The site on this target, a DUF6514 family protein from Gemmiger, posed a problem of mixed chemistry. Aliphatic side chains and a tryptophan lay among arginines, across a surface built from strands, a helix and the N-terminus. A binder had to cover the nonpolar patches while accommodating the charges beside them.

Target sequence: MKIVFLYRCIPYRISLPDAGVCLTYGLAALQRTDAGWQTLQLVPDVSVNRALVEELAIRCTVNQLEPCHMEDVIEDALAF

Starting nanobody: QVQLVESGGGLVQAGGSLRLSCAASGSTSGIYLMGWYRQAPGKQRELVAVIIGRTRISYADSVEGRSTISSDNAKNTVYLQLSSLKPEDTAVYYCNAIIDDPEDPLVLDDYWGQGTQVTVSS

Residues are numbered sequentially along each chain, without an antibody numbering scheme. All structures and binding outcomes here were predicted by computation, and none was measured. Each variant was made from, and compared with, the best design up to that point, called the template.

## Positions 98 and 100

Ile98→Gln/Asp100→Glu, both in CDR3, lowered predicted affinity. Ile98 had rested against the target's Leu6 and Trp37; glutamine kept Trp37 and hydrogen-bonded to it, but left Leu6. Glu100 preserved the salt bridge to target Arg8, while the binder's Asp110 lost its hydrogen bond to Trp37. Reduced nonpolar cover may have mattered, although the two replacements could not be separated.

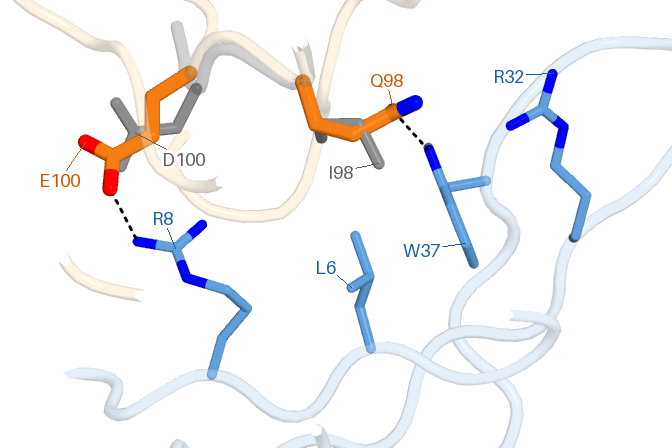
Ile98→Gln/Asp100→Glu near target Leu6, Arg8, Arg32 and Trp37, with old side chains gray, new ones orange and target residues blue. Throughout, dashed lines are the polar contacts of just the one model drawn; a bond that most other predictions lack is treated as absent in the text.

## Position 110

With Asp110→Ile in CDR3, computed binding went down sharply. The aspartate had formed a salt bridge with the target's Arg32 and a hydrogen bond with its Trp37, neither of which an isoleucine side chain can make. The variant could not be placed reliably on the target, suggesting that this carboxylate was an anchor.

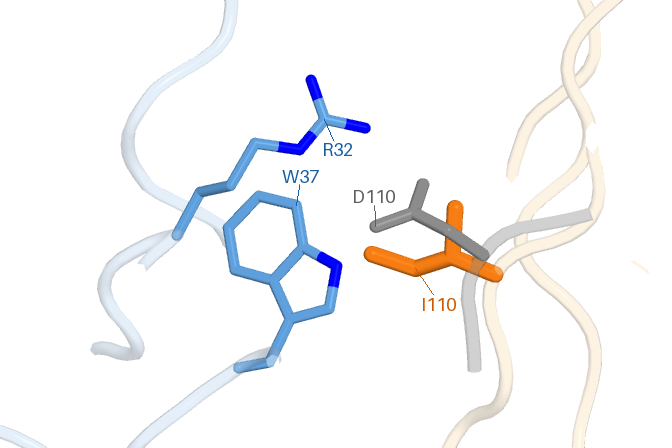
Asp110→Ile laid onto the template's pose, beside target Arg32 and Trp37.

## Position 52

Ile52→Phe in CDR2 was predicted to impair binding. The ring met the same helix residues as isoleucine, the target's Ile58, Thr61 and Val62. However, binder Arg56 left target Val62 and binder Ser58 left target Met1, despite a new backbone hydrogen bond between framework Leu47 and Met1. The extra bulk probably disturbed its neighbours' fit.

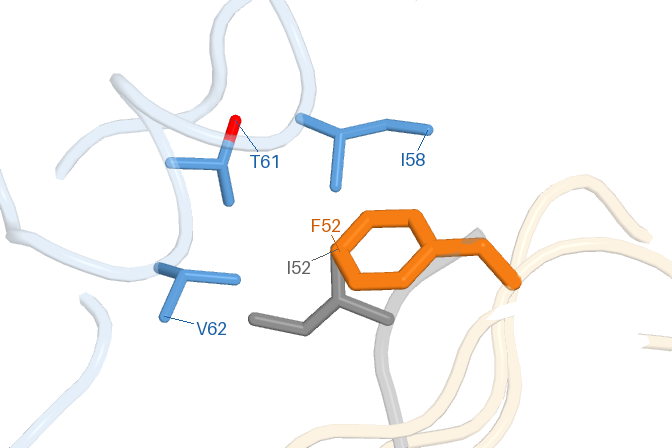
Ile52→Phe against target Ile58, Thr61 and Val62.

## Position 56

Predicted affinity increased with Arg56→Glu in CDR2, and this variant became the template. Glutamate gave up arginine's salt bridge to target Glu55 but still lay against Ile58 and Val62, and the binder's Tyr32 now reached Ile58 too. The salt bridge was evidently dispensable, though the contacts did not clearly explain why reversing the charge helped.

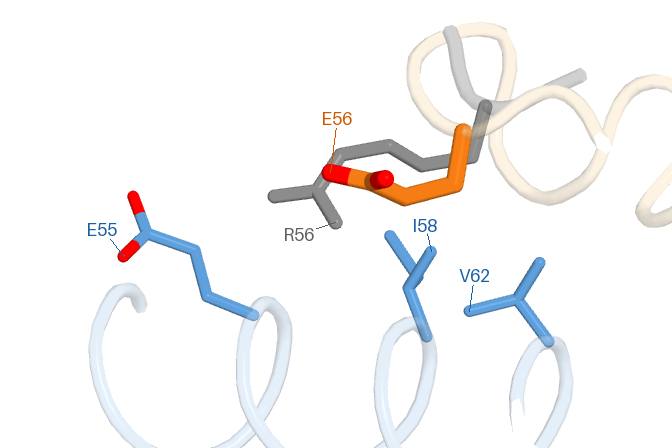
Arg56→Glu beside target Glu55, Ile58 and Val62.

## Positions 53 and 100

Gly53→Phe/Asp100→Glu, in CDR2 and CDR3, made the nanobody much less likely to bind, by the model. Gly53 had grazed target Ile58, whereas phenylalanine found no stable partner. Glu100 kept the salt bridge to target Arg8 without the accompanying packing. The binder's Tyr32 and Glu56 also lost contacts with the target helix, perhaps because replacing a flexible glycine reshaped the loop.

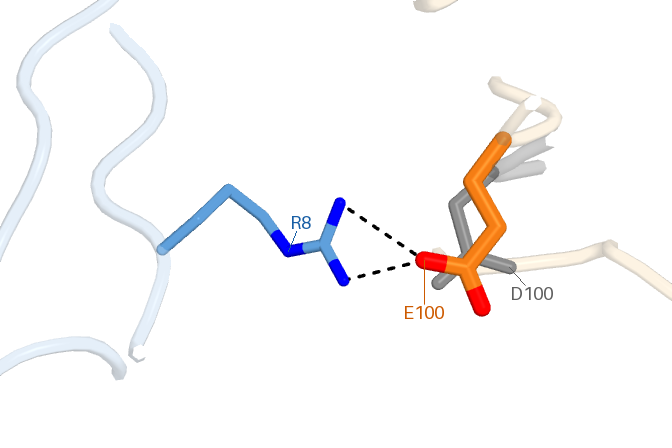
The Asp100→Glu replacement of this pair, with target Arg8.

## Position 32

Tyr32→Glu in CDR1 gave a far lower predicted affinity. Tyrosine had bridged strand and helix, contacting the target's Leu6, Arg8 and Ile58 and hydrogen-bonding to Thr61 and the Tyr7 backbone. Glutamate retained only Arg8, now with a salt bridge. New hydrogen bonds from binder Tyr37 and Asn96 to target Arg32 apparently could not make up for the missing ring.

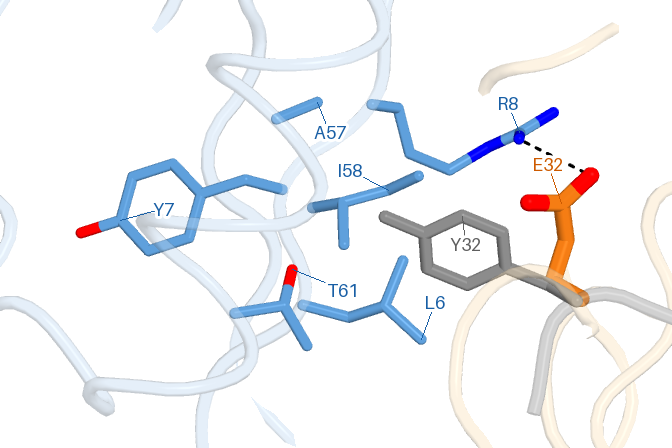
Tyr32→Glu among target Leu6, Tyr7, Arg8, Ile58 and Thr61.

## Position 58

Computed binding went down steeply with Ser58→His in CDR2. Histidine kept serine's contact with target Met1 and added Val62, but the binder's Tyr32, Leu47 and Ile52 lost the target's Ile58, Ile3 and Val62, respectively. The larger side chain seemed to gain its contact at the expense of the surrounding packing.

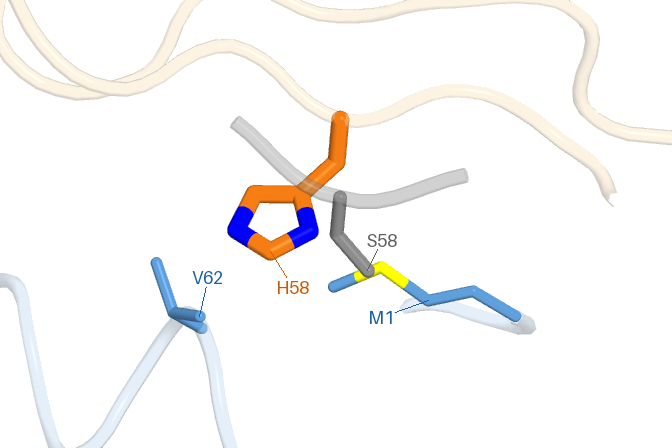
Ser58→His beside target Met1 and Val62.

## Position 33

Leu33→Ile in CDR1 was predicted to improve binding and was carried forward. Leucine had only brushed the target's Ile3 and Leu6; isoleucine settled against both, and binder Val50 also engaged Ile3. Branching nearer the backbone presumably suited this nonpolar patch, even though binder Tyr32 and Ile52 let go of target Ile58, and Leu47 of target Met1.

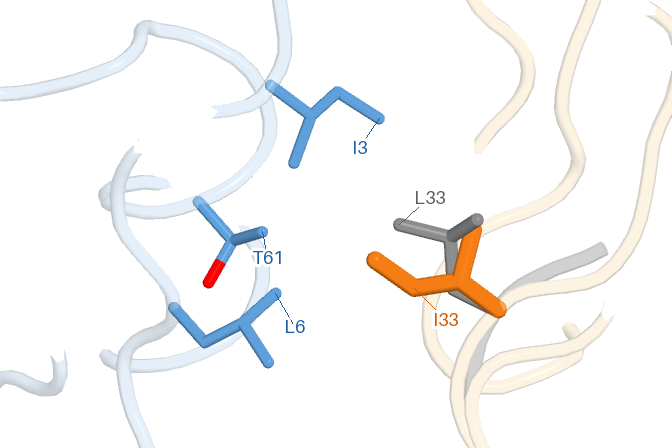
Leu33→Ile near target Ile3, Leu6 and Thr61.

## Position 100

Asp100→Glu alone left predicted affinity essentially unchanged, and the template stayed. The longer CDR3 side chain maintained the salt bridge to target Arg8, although its packing there disappeared, as did a backbone hydrogen bond from binder Pro105. Either acid seemed adequate, which pointed to Gln98 and Phe53 as the likelier liabilities in the earlier pairs.

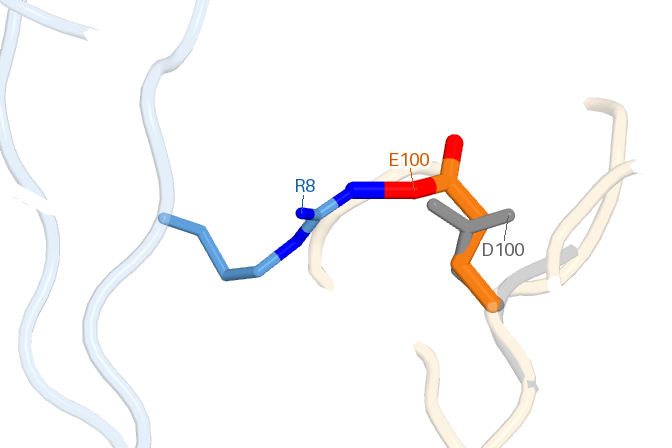
Asp100→Glu facing target Arg8.

## Position 50

Val50→Leu in CDR2 sent computed binding down substantially. Leucine still touched target Ile3, but the binder's Ile33 and Leu47 no longer did, and Leu47 replaced Ser58 against target Met1. One additional methylene was probably enough to crowd the cluster around Ile3.

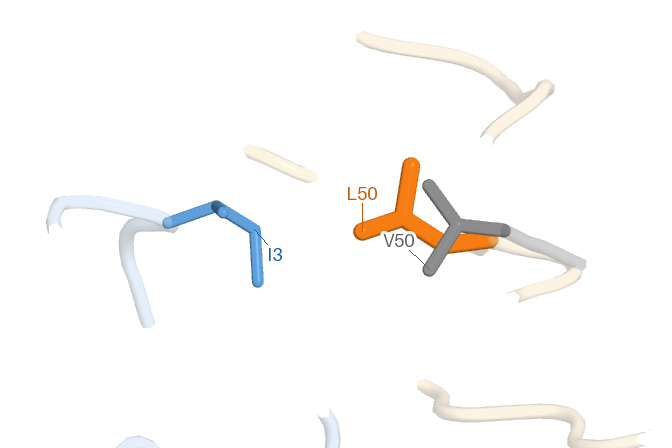
Val50→Leu against target Ile3.

## The ring at position 32

After Tyr32→Phe in CDR1, predicted affinity was about the same, so the template was retained. Without the hydroxyl, the hydrogen bonds to target Tyr7 and Thr61 vanished, but the ring covered Leu6, Arg8 and Thr61. Binder Ile33 slipped off Leu6. Set beside the glutamate variant, this suggested that the ring mattered more than the hydroxyl.

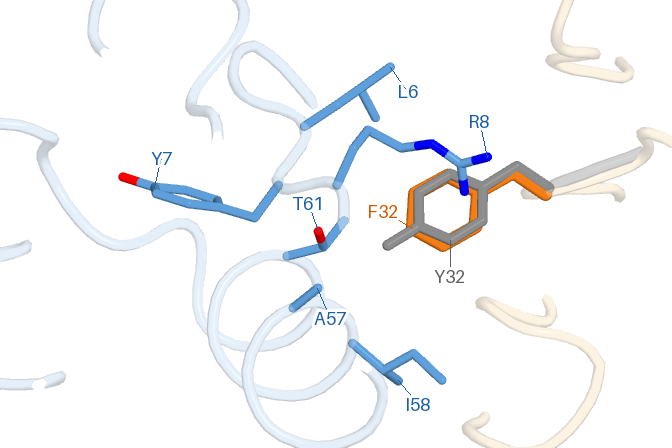
Tyr32→Phe among target Leu6, Tyr7, Arg8, Ile58 and Thr61.

## Positions 33 and 109

For Ile33→Leu/Asp109→Glu, in CDR1 and CDR3, predicted affinity decreased. Leucine again made only glancing contact with the target's Ile3 and Leu6, and binder Val50 and Leu108 lost their hold on that patch, though the earlier contacts with target Ile58 and Met1 returned. Glu109 lacked even aspartate's marginal contact with target Trp37. The result fitted the previous preference for isoleucine, but Glu109 may have contributed.

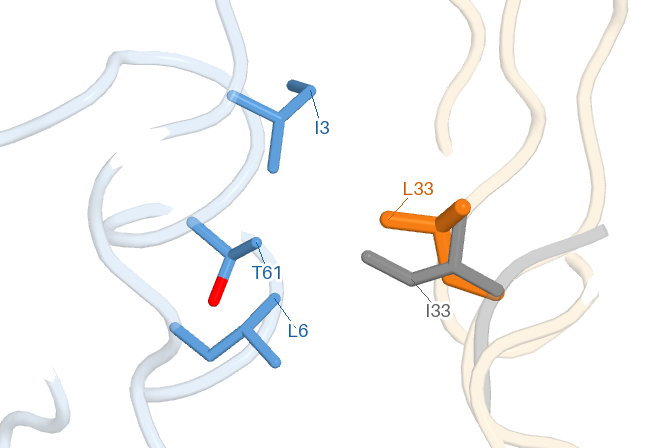
The Ile33→Leu replacement of this pair, near target Ile3, Leu6 and Thr61.

## Positions 32 and 52

Tyr32→Phe/Ile52→Val, in CDR1 and CDR2, raised predicted affinity and supplied the next template. Phe32 covered the target's Leu6, Arg8 and Thr61 as before, while the smaller Val52 held Thr61 and Val62 and recovered Ile58. Binder Leu47 regained target Met1, although Ile33 loosened from Ile3 and Leu6. Since Phe32 alone had been neutral, the gain probably came from valine seating better on the helix, by itself or together with Phe32.

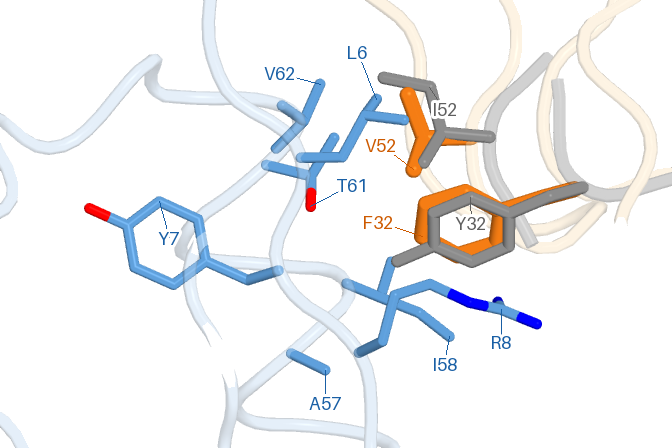
Tyr32→Phe/Ile52→Val with target Leu6, Tyr7, Arg8, Ile58, Thr61 and Val62.

## Position 105

Pro105→Ala in CDR3 made no appreciable difference to computed binding and was not adopted. Alanine lost proline's contact with target Ile10 but kept the backbone hydrogen bond to Arg8. The proline ring therefore appeared to contribute little.

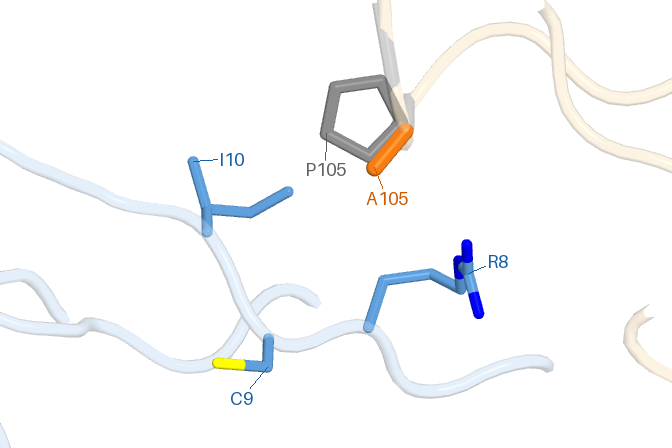
Pro105→Ala beside target Arg8, Cys9 and Ile10.

## A hydroxyl at position 33

Predicted affinity was lower with Ile33→Ser in CDR1. Isoleucine now only skimmed the target's Ile3, Leu6 and Thr61, and serine had no persistent contact at all. Even loosely fitted, the hydrocarbon side chain may have filled space or supported neighbours in a way that serine could not.

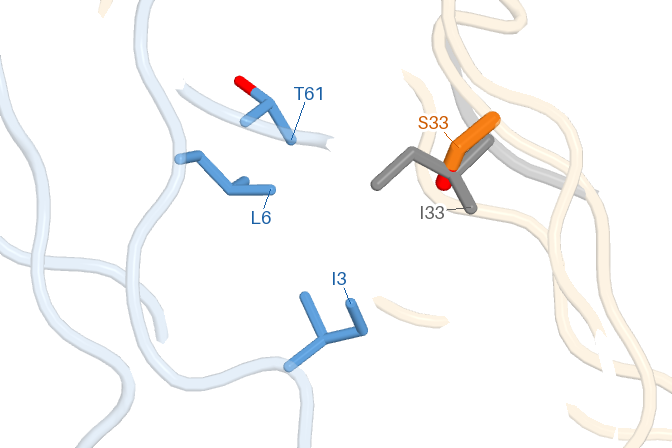
Ile33→Ser near target Ile3, Leu6 and Thr61.

## A charge at position 33

Ile33→Arg was predicted to impair binding severely, and no trustworthy arrangement of the complex emerged. A long, charged side chain was plausibly a poor fit for the largely nonpolar space that isoleucine had occupied beside the target's Ile3, Leu6 and Thr61.

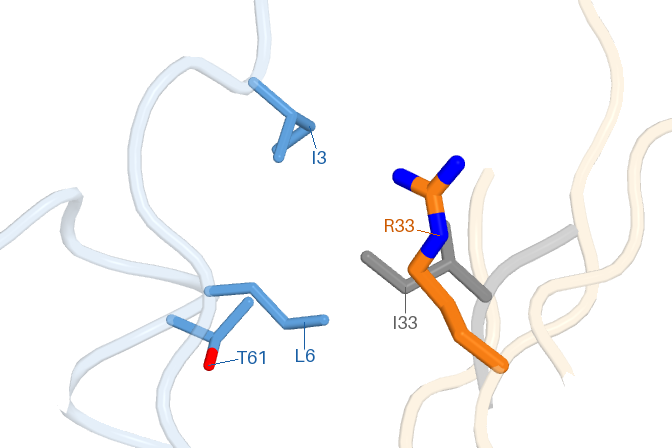
Ile33→Arg near target Ile3, Leu6 and Thr61.

## Positions 58 and 105

By the model, Ser58→Glu/Pro105→Met, in CDR2 and CDR3, was less likely to bind. Glu58 still touched target Met1, and Met105 preserved proline's contact with target Ile10 and its backbone hydrogen bond to Arg8. These unchanged contacts offered no explanation, and neither replacement was tested alone.

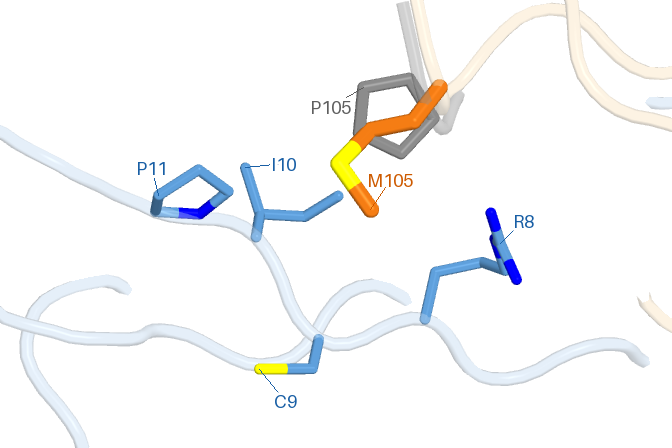
The Pro105→Met replacement of this pair, with target Arg8, Cys9, Ile10 and Pro11.

## Position 55

Computed binding held steady with Thr55→Tyr in CDR2, leaving the template in place. Tyrosine lay against target Ile58, which threonine had scarcely reached. The position tolerated a ring, but the added contact brought no evident benefit.

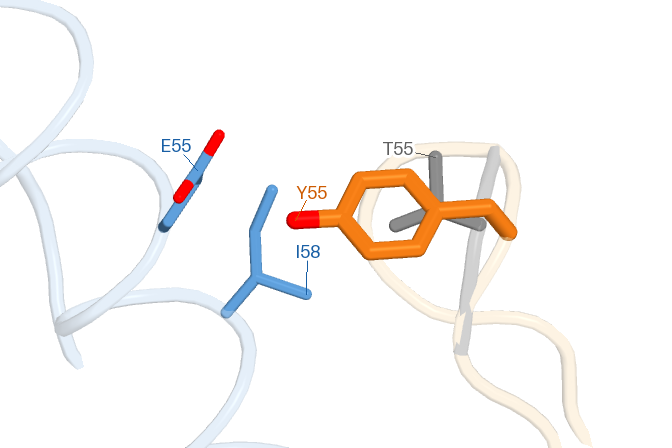
Thr55→Tyr beside target Glu55 and Ile58.

## Positions 33 and 105

Ile33→Ser/Pro105→Asp, in CDR1 and CDR3, caused a large decrease in predicted affinity. Ser33 again had no lasting partner. Asp105 formed a salt bridge with target Arg8 in place of proline's backbone hydrogen bond and Ile10 contact. The binder's Phe32, Ile98 and Leu106 also lost the target's Arg8, Trp37 and Ile10, respectively. Ser33 alone had cost less, so aspartate probably added to the loss, perhaps by rearranging the packing around Arg8.

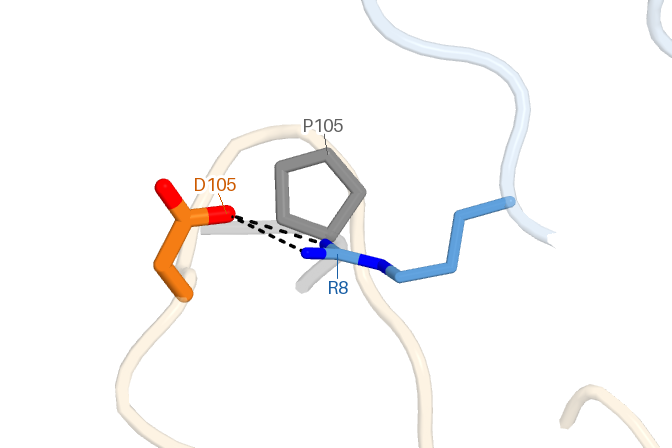
Pro105→Asp beside target Arg8, with the template laid onto the variant's pose.

## The design and the site

The best design carried Tyr32→Phe/Leu33→Ile/Ile52→Val/Arg56→Glu. Its predicted affinity was much higher than that of the starting nanobody, and its interface was modelled with confidence.

Final nanobody: QVQLVESGGGLVQAGGSLRLSCAASGSTSGIFIMGWYRQAPGKQRELVAVIVGRTEISYADSVEGRSTISSDNAKNTVYLQLSSLKPEDTAVYYCNAIIDDPEDPLVLDDYWGQGTQVTVSS

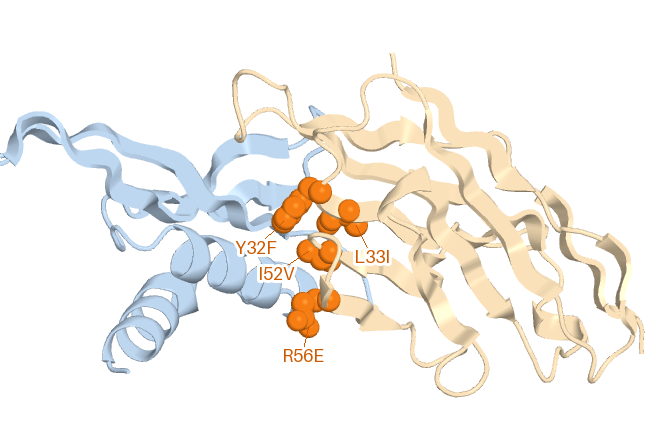
The whole final complex, with the target pale blue, the binder pale orange and the side chains that differ from the start shown as orange spheres.

The predictions favored an aromatic ring at binder position 32, over the target's Leu6, Arg8 and Thr61, with the hydroxyl optional. Around it they favored compact, β-branched side chains: Ile33 near the target's Ile3 and Leu6, Val50 on Ile3 and, alongside Phe32, Val52 on the helix. Glutamate was preferred to arginine at binder position 56, and serine remained the best choice tried at 58, against target Met1.

In CDR3, the favored designs kept Asp110 against the target's Arg32 and Trp37, and an acid at position 100 against Arg8. The binder's Ile98, Leu106 and Leu108 together covered the target's Leu6, Ile10, Leu30 and Trp37, though none was varied alone. Binder positions 55 and 105 tolerated tyrosine and alanine, respectively.

The predictions argued against extra bulk at binder positions 50, 52 and 58, polar or charged side chains at 33, removal of the acid at 110, and probably a large residue at 53. New salt bridges to target Arg8 did not pay where they came at the cost of nonpolar packing.